# Design review: a nanobody against a GIY-YIG domain-containing protein

The target is a GIY-YIG domain-containing protein from Caenispirillum.

Target sequence: MSSLSFLNYVLSGDRPANVPFVWRRSRSDFSWPTLGAIDPVREGLKGVPGVVVVWSQARHGRYIYVGQSRDLAAAVTMLRSDPAVDAYGARQLNVTWAPIGVAHRPGVVAYLRRVLDPAVDRCSLDDRWPVGSAVRPLSVPLPA

Starting nanobody, with residues numbered sequentially along the chain: EVQLVESGGGLVQAGGSLRLSCVASGITISSRVLAWYRQPPGNERDWVATIYLSSTLYADSVKGRFTVSRDNAKNTLYLQMNSLEPEDTATYYCWDYLTNIWGQGTLVTVSS

Predicted structure:
Amino acid sequence: MSSLSFLNYVLSGDRPANVPFVWRRSRSDFSWPTLGAIDPVREGLKGVPGVVVVWSQARHGRYIYVGQSRDLAAAVTMLRSDPAVDAYGARQLNVTWAPIGVAHRPGVVAYLRRVLDPAVDRCSLDDRWPVGSAVRPLSVPLPA
Amino acid sequence: EVQLVESGGGLVQAGGSLRLSCVASGITISSRVLAWYRQPPGNERDWVATIYLSSTLYADSVKGRFTVSRDNAKNTLYLQMNSLEPEDTATYYCWDYLTNIWGQGTLVTVSS
């Protein structure tokens, strides 16, 4: 994290001091959930704002999609039935997420899309939850 | 140790208002994903509202009638419930996403 990134992080007040940035695993078995099988309600995702990442277990772990939502439960549901994402087979895709406030979500998405180069550029999530106009990349740890 | 303690439940007539409180200890609520859930008698627990930083989201059944808020100085989460209906009768729980800790709940009964 650069000095400017650290100052922006500290001054924004958006990152909780006692909540680590961690890509989440299934609560039931601590695995990376499968997009086609996850129950987002049982994972407690209703109303949770954040970033979502989808990757294939095949093809050397190819990243498929990166997006954001104000409601990660709805996001997971939409992703598993999105034609572009499901072309890779939702049951063969892993999904993870991180809760992130609105101030940082666009920057995190911009950073991850650049670094991970996901195979799907846009899907139904981008229509429902478009990224805001001010998009400076904000580096975060990469998933898996 | 994380603890969440709900209060403010009771009996209220339809159309009335009630404000629930959830006092948290062991966490700082200003930086947490927190939610209200409710469990109607004989039914599963249903999501009501989530708050995280400046973001709030509500179940369609309560949108426009319920408002979630917090007082960071008191480390307390609130649920303001207006225009109550008999269908709002339930035990209301607050919940911390990160720890998956629930409060003990507070009963709200809405009579016609």
């Amino acid at each position: 994290m650069s000095s400017l990134s650290f100052l922006n992080y500290v001054l924004s007040g958006d990152r909780p001091a006692n909540v680590p940035f961690v890509w989440r695993r299934s609560r039931s078995d601590f695995s990376w959930p499968t997009l086609g099988a996850i129950d987002p309600v049982r994972e407690g995702l209703k109303g949770v704002p954040g970033v979502v990442v989808v990757w294939s277990q095949a093809r050397h772990g190819r990243y498929i999609y990166v997006g954001q939502s104000r409601d990660l439960a709805a996001a997971v549901t939409m992703l598993r039935s999105d034609p572009a994402v499901d072309a890779y087979g939702a049951r063969q895709l892993n999904v993870t997420w991180a809760p992130i406030g609105v101030a940082h979500r666009p920057g995190v998405v911009a950073y991850l899309r650049r670094v991970l180069d996901p195979a799907v550029d846009r899907c139904s999530l981008d229509d429902r939850w478009p990224v805001g106009s001010a998009v400076r990349p904000l580096s975060v740890p990469l998933p898996a | 140790e994380v603890q969440l303690v709900e209060s403010g439940g009771g009996l209220v007539q339809a159309g009335g208002s009630l404000r629930l409180s959830c006092v948290a200890s062991g966490i700082t609520i200003s930086s947490r994903v927190l939610a209200w859930y409710r469990q109607p008698p004989g039914n599963e627990r249903d999501w009501v509202a989530t708050i995280y930083l400046s973001s709030t989201l509500y179940a369609d059944s309560v949108k426009g009638r319920f408002t979630v808020s917090r007082d960071n100085a008191k480390n307390t989460l609130y649920l303001q419930m207006n225009s109550l209906e008999p269908e709002d009768t339930a035990t209301y729980y607050c919940w911390d996403y990160l720890t998956n800790i629930w409060g003990q709940g507070t009963l709200v009964t809405v009579s016609s």

The structures and binding outcomes described here all came from a structure prediction model; none was measured in a laboratory.

## CDR2 beside G47 and D71

The first design carried L57Y in CDR2. The resulting binder was predicted to be a far looser binder of the target than the starting design, which remained the incumbent. L57 had rested against target G47 and D71, a small hydrophobic contact at the edge of CDR2. The model could not place Y57 reliably. The likely problem is size: a tyrosine ring is bulkier than leucine and may not fit in the same space.

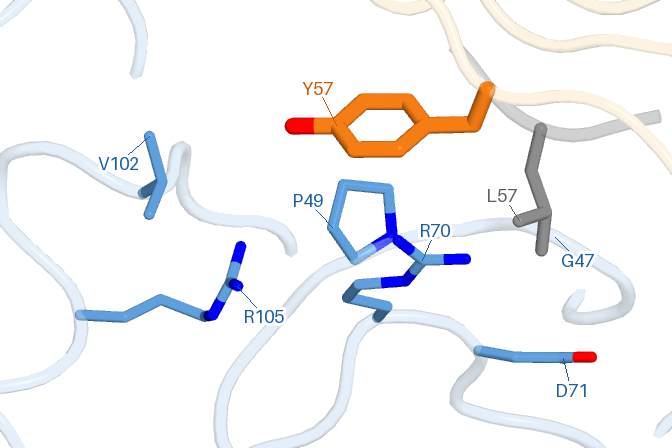
L57Y with the old leucine in gray, the new tyrosine in orange and target residues including G47, R70 and D71 in blue. Only one of the repeated predictions is pictured each time, with dashes for its possible hydrogen bonds; the text follows the consensus of the predictions, so the two can differ.

The next design put a different aromatic residue at the same position, L57F. Its predicted binding to the target was much weaker than that of the incumbent, which again stayed in place. The contacts at stake were the same, L57 against target G47 and D71, and the position of F57 was also uncertain. Phenylalanine has no hydroxyl, so the tyrosine's polar group is not needed to explain the pair. The bulk of an aromatic ring is the simpler inference.

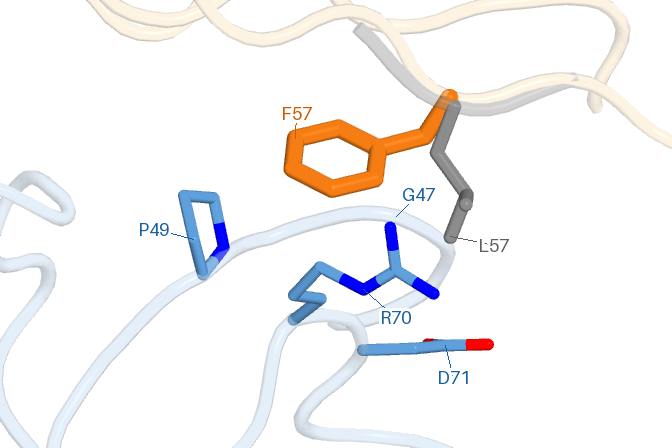
L57F, laid onto the earlier design's pose, beside target G47, P49, R70 and D71.

## CDR3 beside R27

In the N100T variant, recognition of the target was predicted to be better, and T100 was carried forward in the new incumbent. N100 sits late in CDR3, where it lay against target R27, and T100 kept that contact. Elsewhere the model lost some packing: S31 against target P16, Y52 against G101, and Y97 against R27. The listed contacts therefore do not explain the gain. Threonine is less polar than asparagine, which may suit this spot, but that is only a suggestion.

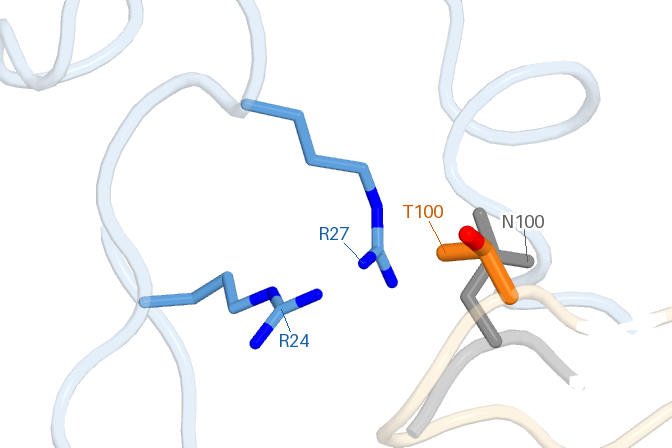
N100T beside target R24 and R27.

T50E and T100W were tested together, and the result was predicted to be a far looser binder than the incumbent, which was kept. In the incumbent, the T50 side chain hydrogen-bonded to the backbone of target K46 and the residue packed against G47, while T100 lay against R27. Neither replacement had a dependable position. Glutamate is larger than threonine and charged, and tryptophan is much larger, so either could have disturbed the fit. The pair does not show which one did.

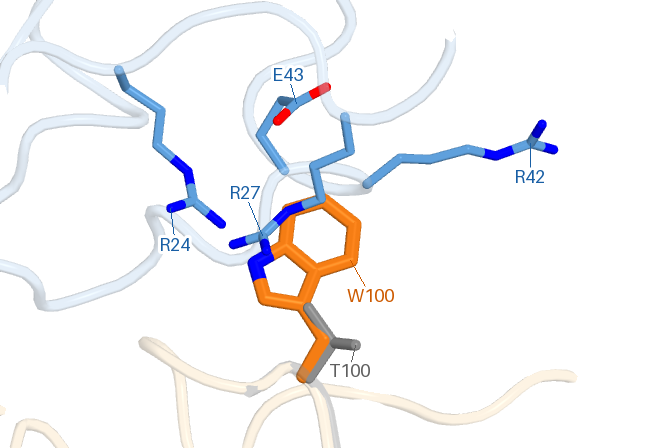
T100W, laid onto the earlier design's pose, near target R24, R27, R42 and E43.

## From the P99 surface to the G47 edge

The next design combined Y52F in CDR2 with Y97H in CDR3. Its predicted binding was far weaker than the incumbent's, and neither mutation was kept. Y52 had covered target V19, P49, P99 and I100. Y97 had packed against L45 and P99, hydrogen-bonded to target W97, and used its own backbone to hydrogen-bond to R27. Both new side chains were poorly defined in the model. Histidine is smaller and more polar than tyrosine, which may suit the L45 and P99 surface less well, but the effect cannot be assigned to either mutation.

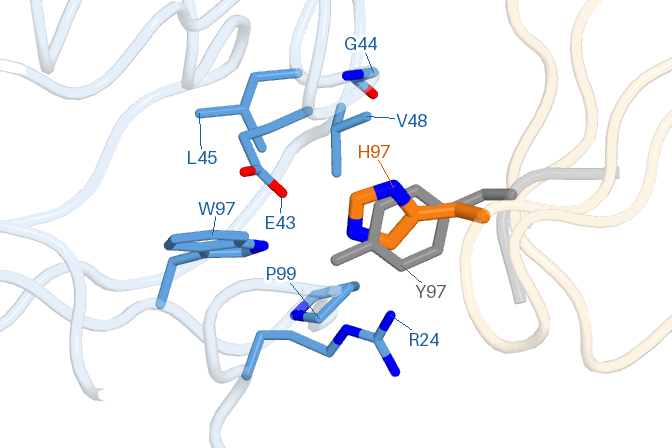
Y97H among target residues including L45, W97 and P99.

Y52F came up again, this time with S54F, also in CDR2. Recognition of the target was predicted to be much poorer, and the incumbent stood. Y52 had the same contacts as before, and S54 had only a slight contact with target V102. Neither phenylalanine could be positioned with confidence. A large ring in place of the small S54 may have crowded the loop, though the loss of the Y52 hydroxyl could equally have contributed.

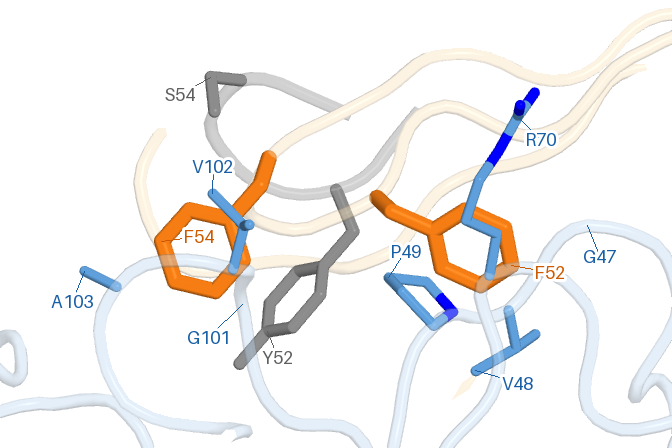
Y52F and S54F, laid onto the earlier design's pose, near target P49, R70 and V102.

S31N in CDR1 was then paired with L57I in CDR2. This gave a binder predicted to be far looser than the incumbent, so S31 and L57 were retained. S31 had packed against target V19, whereas N31 made only a marginal contact with N18. I57 stayed against G47 but met R70 instead of D71. Isoleucine is about the size of leucine but branches differently, so shape may matter at position 57 as well as bulk. With S31N present, that remains unproven.

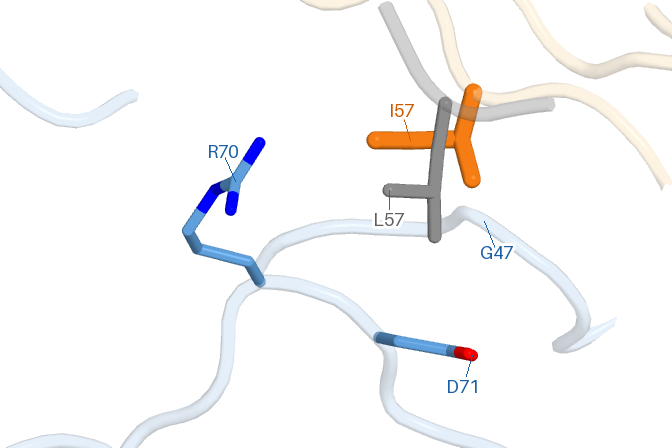
L57I beside target G47, R70 and D71.

## CDR3 against W97, R24 and R27

Y97F was next tested alone. Its binding to the target was predicted to be much weaker than the incumbent's, and Y97 stayed. That tyrosine packed against target L45 and P99, hydrogen-bonded to target W97, and made a backbone hydrogen bond to R27. The model gave no trustworthy placement for F97. Phenylalanine keeps the ring but lacks the hydroxyl, so losing the polar contact with W97 is a plausible cause in this background.

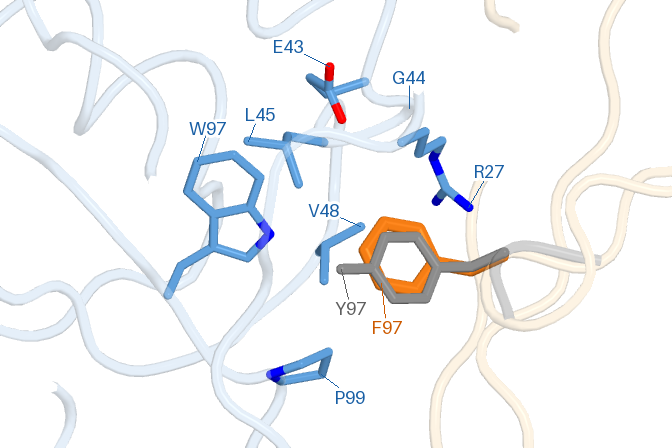
Y97F, laid onto the earlier design's pose, among target residues including R27, L45, W97 and P99.

The same Y97F was then combined with L98R. Recognition was again predicted to be far poorer, and the incumbent was unchanged. L98 had only light contact with target R24 and R27, and neither new side chain settled into a reliable position. Placing arginine near two target arginines brings like charges together, which is likely to be unfavorable. However, Y97F alone had already been predicted to be costly, so the share due to R98 is unknown.

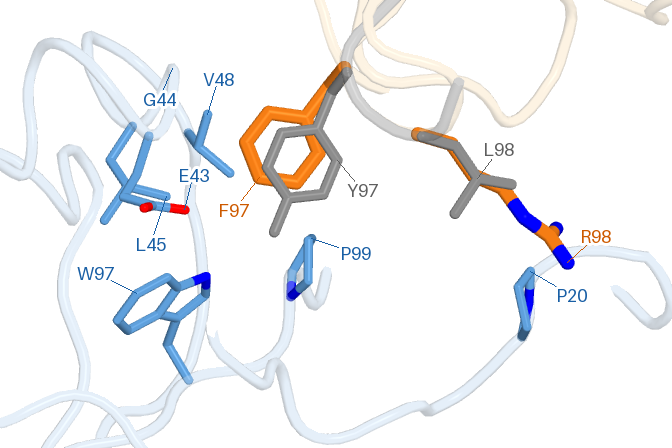
Y97F and L98R, laid onto the earlier design's pose, near target P20, L45, W97 and P99.

## The K46 and G47 edge, and its neighbors

T50F changed a single CDR2 residue. The resulting binder was predicted to be much looser than the incumbent, which kept T50. The threonine side chain had hydrogen-bonded to the backbone of target K46, with packing against G47; F50 could not be placed confidently. Phenylalanine is larger and cannot make a side-chain hydrogen bond of that kind, so both size and lost polarity are reasonable explanations.

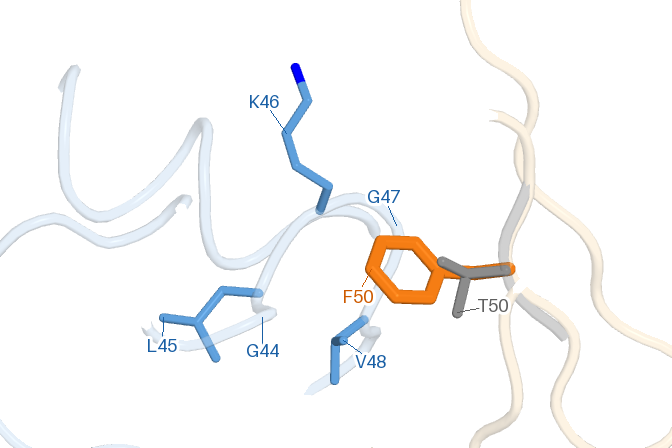
T50F, laid onto the earlier design's pose, beside target L45, K46, G47 and V48.

L57Y was tried again, now in the incumbent carrying T100. Its predicted binding was once more far weaker, and L57 was kept. The leucine still packed against target G47 and D71, and the tyrosine again had no well-defined position. The N100T change had not made room for the larger ring, as far as the model could tell.

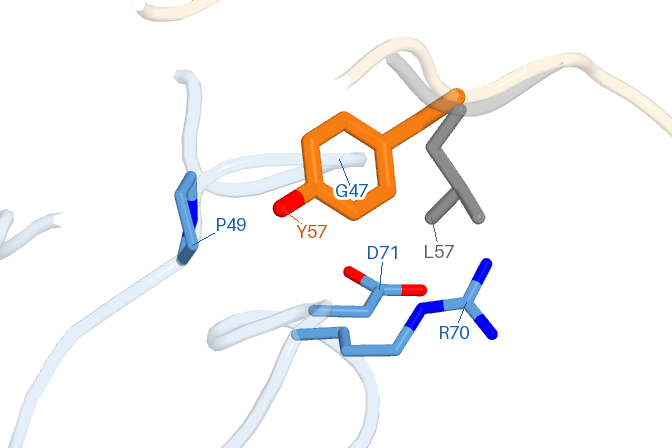
L57Y, laid onto the earlier design's pose, beside target G47, P49, R70 and D71.

In the L98F variant, recognition of the target was predicted to be poorer, a plain loss rather than a large one, and L98 remained. Leucine had touched target R24 and R27 only lightly. F98 did much the same and added a similarly light contact with P99. The larger hydrophobic side chain seems to have found little to pack against.

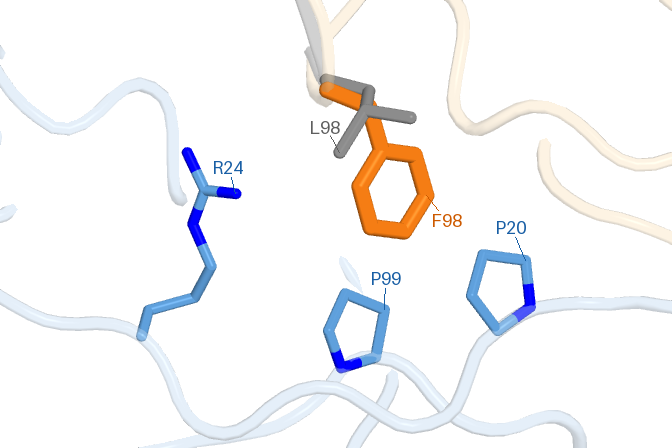
L98F near target P20, R24 and P99.

## P49 and R24

S55T added little more than a methyl group in CDR2, yet the design was predicted to be a far looser binder than the incumbent, which kept S55. The serine had packed against target P49, and T55 had no dependable position. The contacts do not explain why so small a change should cost so much.

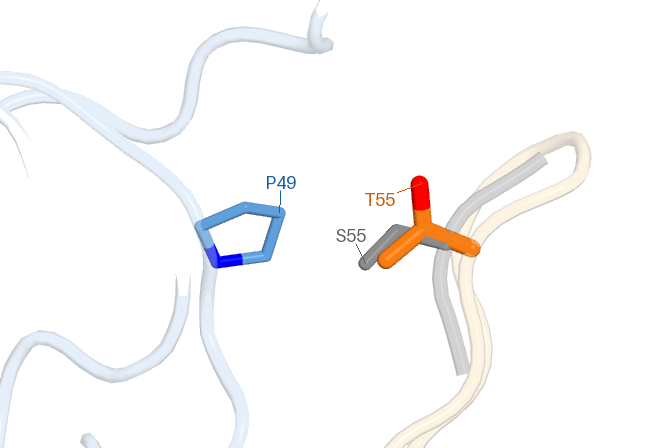
S55T, laid onto the earlier design's pose, beside target P49.

L98D replaced a hydrophobic CDR3 residue with an acidic one. Its predicted binding was stronger than the incumbent's, and D98 joined T100 in the new incumbent. Where L98 had made only light contact with target R24 and R27, D98 formed a salt bridge with R24. The model also gained packing by L53 on V19 and by Y97 on R27 and G44. Opposite charge is the natural explanation: aspartate suits this arginine-rich spot better than leucine.

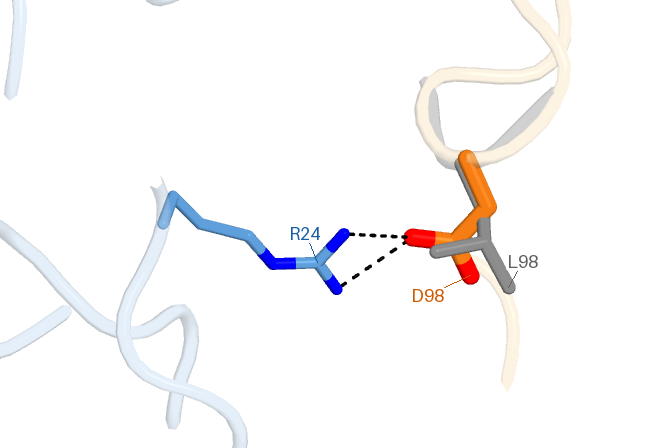
L98D facing target R24.

## CDR1, CDR2 and CDR3 in combination

S31D and Y52R were introduced together. Recognition was predicted to be much poorer, and both original residues stayed. S31 had lightly touched target N18, while Y52 had packed against P49, P99 and I100. Neither replacement was placed reliably. A charged arginine is a poor substitute for an aromatic ring on that largely hydrophobic surface, which may account for part of the loss; the part played by S31D is unclear.

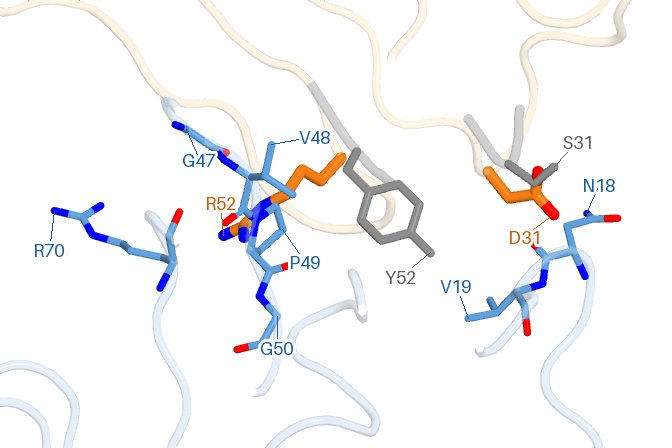
S31D and Y52R, laid onto the earlier design's pose, near target N18, V19, P49 and R70.

S55E was paired with Y97F. This produced a binder predicted to be tighter than the incumbent, and both mutations were carried forward. S55 had packed only against target P49. E55 kept that contact, packed against V102, hydrogen-bonded through its side chain to the V102 backbone, and formed a salt bridge with R105. F97 gave up the hydrogen bond to target W97 but kept its backbone hydrogen bond to R27 and its earlier packing, and added V48. The new charge pairing at E55 may have outweighed the lost polar contact, but the two effects were not separated.

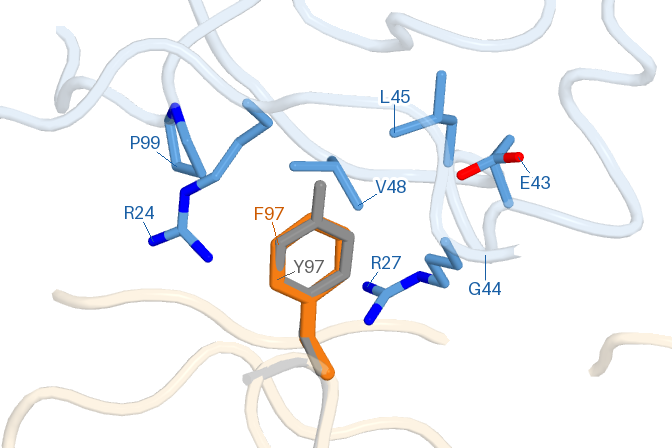
Y97F among target residues including R27, L45, V48 and P99.

## The final design

The last incumbent was the best overall, carrying N100T, L98D, S55E and Y97F. It was predicted to bind far better than the starting design, with a confidently modelled interface.

Final binder sequence: EVQLVESGGGLVQAGGSLRLSCVASGITISSRVLAWYRQPPGNERDWVATIYLSETLYADSVKGRFTVSRDNAKNTLYLQMNSLEPEDTATYYCWDFDTTIWGQGTLVTVSS

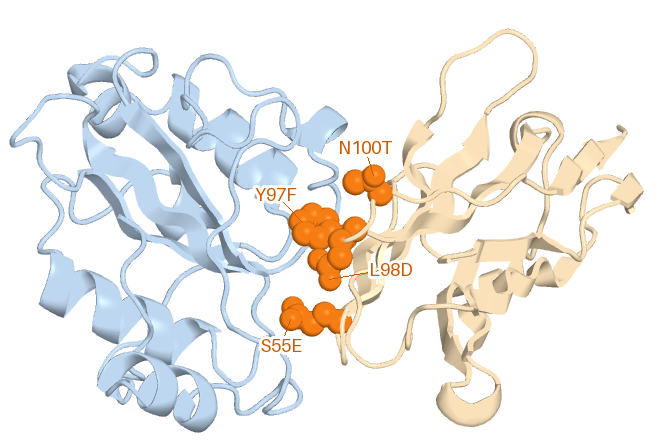
The whole final complex, with the target in pale blue, the binder in pale orange and the side chains changed from the start as orange spheres.

## What this target wants from a binder

The predictions favor compact side chains where CDR2 meets G47. Position 57 should stay leucine: both aromatic replacements fared badly, and isoleucine did too, though only alongside S31N. Position 50 should stay threonine, small and able to hydrogen-bond to the K46 backbone.

Around P99, an aromatic residue is favored at 52 and 97. Tyrosine is the safer choice at 52, where every alternative was tested only in combination. At 97, phenylalanine lost in an earlier background and was accepted beside E55 and D98, so its value depends on context.

The target's arginines reward acidic partners. Aspartate at 98 has the clearest support, because it was tested alone; glutamate at 55 is promising, but it arrived with Y97F. Threonine is favored at 100. Arginine at 98 and tryptophan at 100 are best avoided, though neither was tested alone. V33, W47 and W95 also contribute contacts in the final model and were never varied, so keeping them is the cautious course.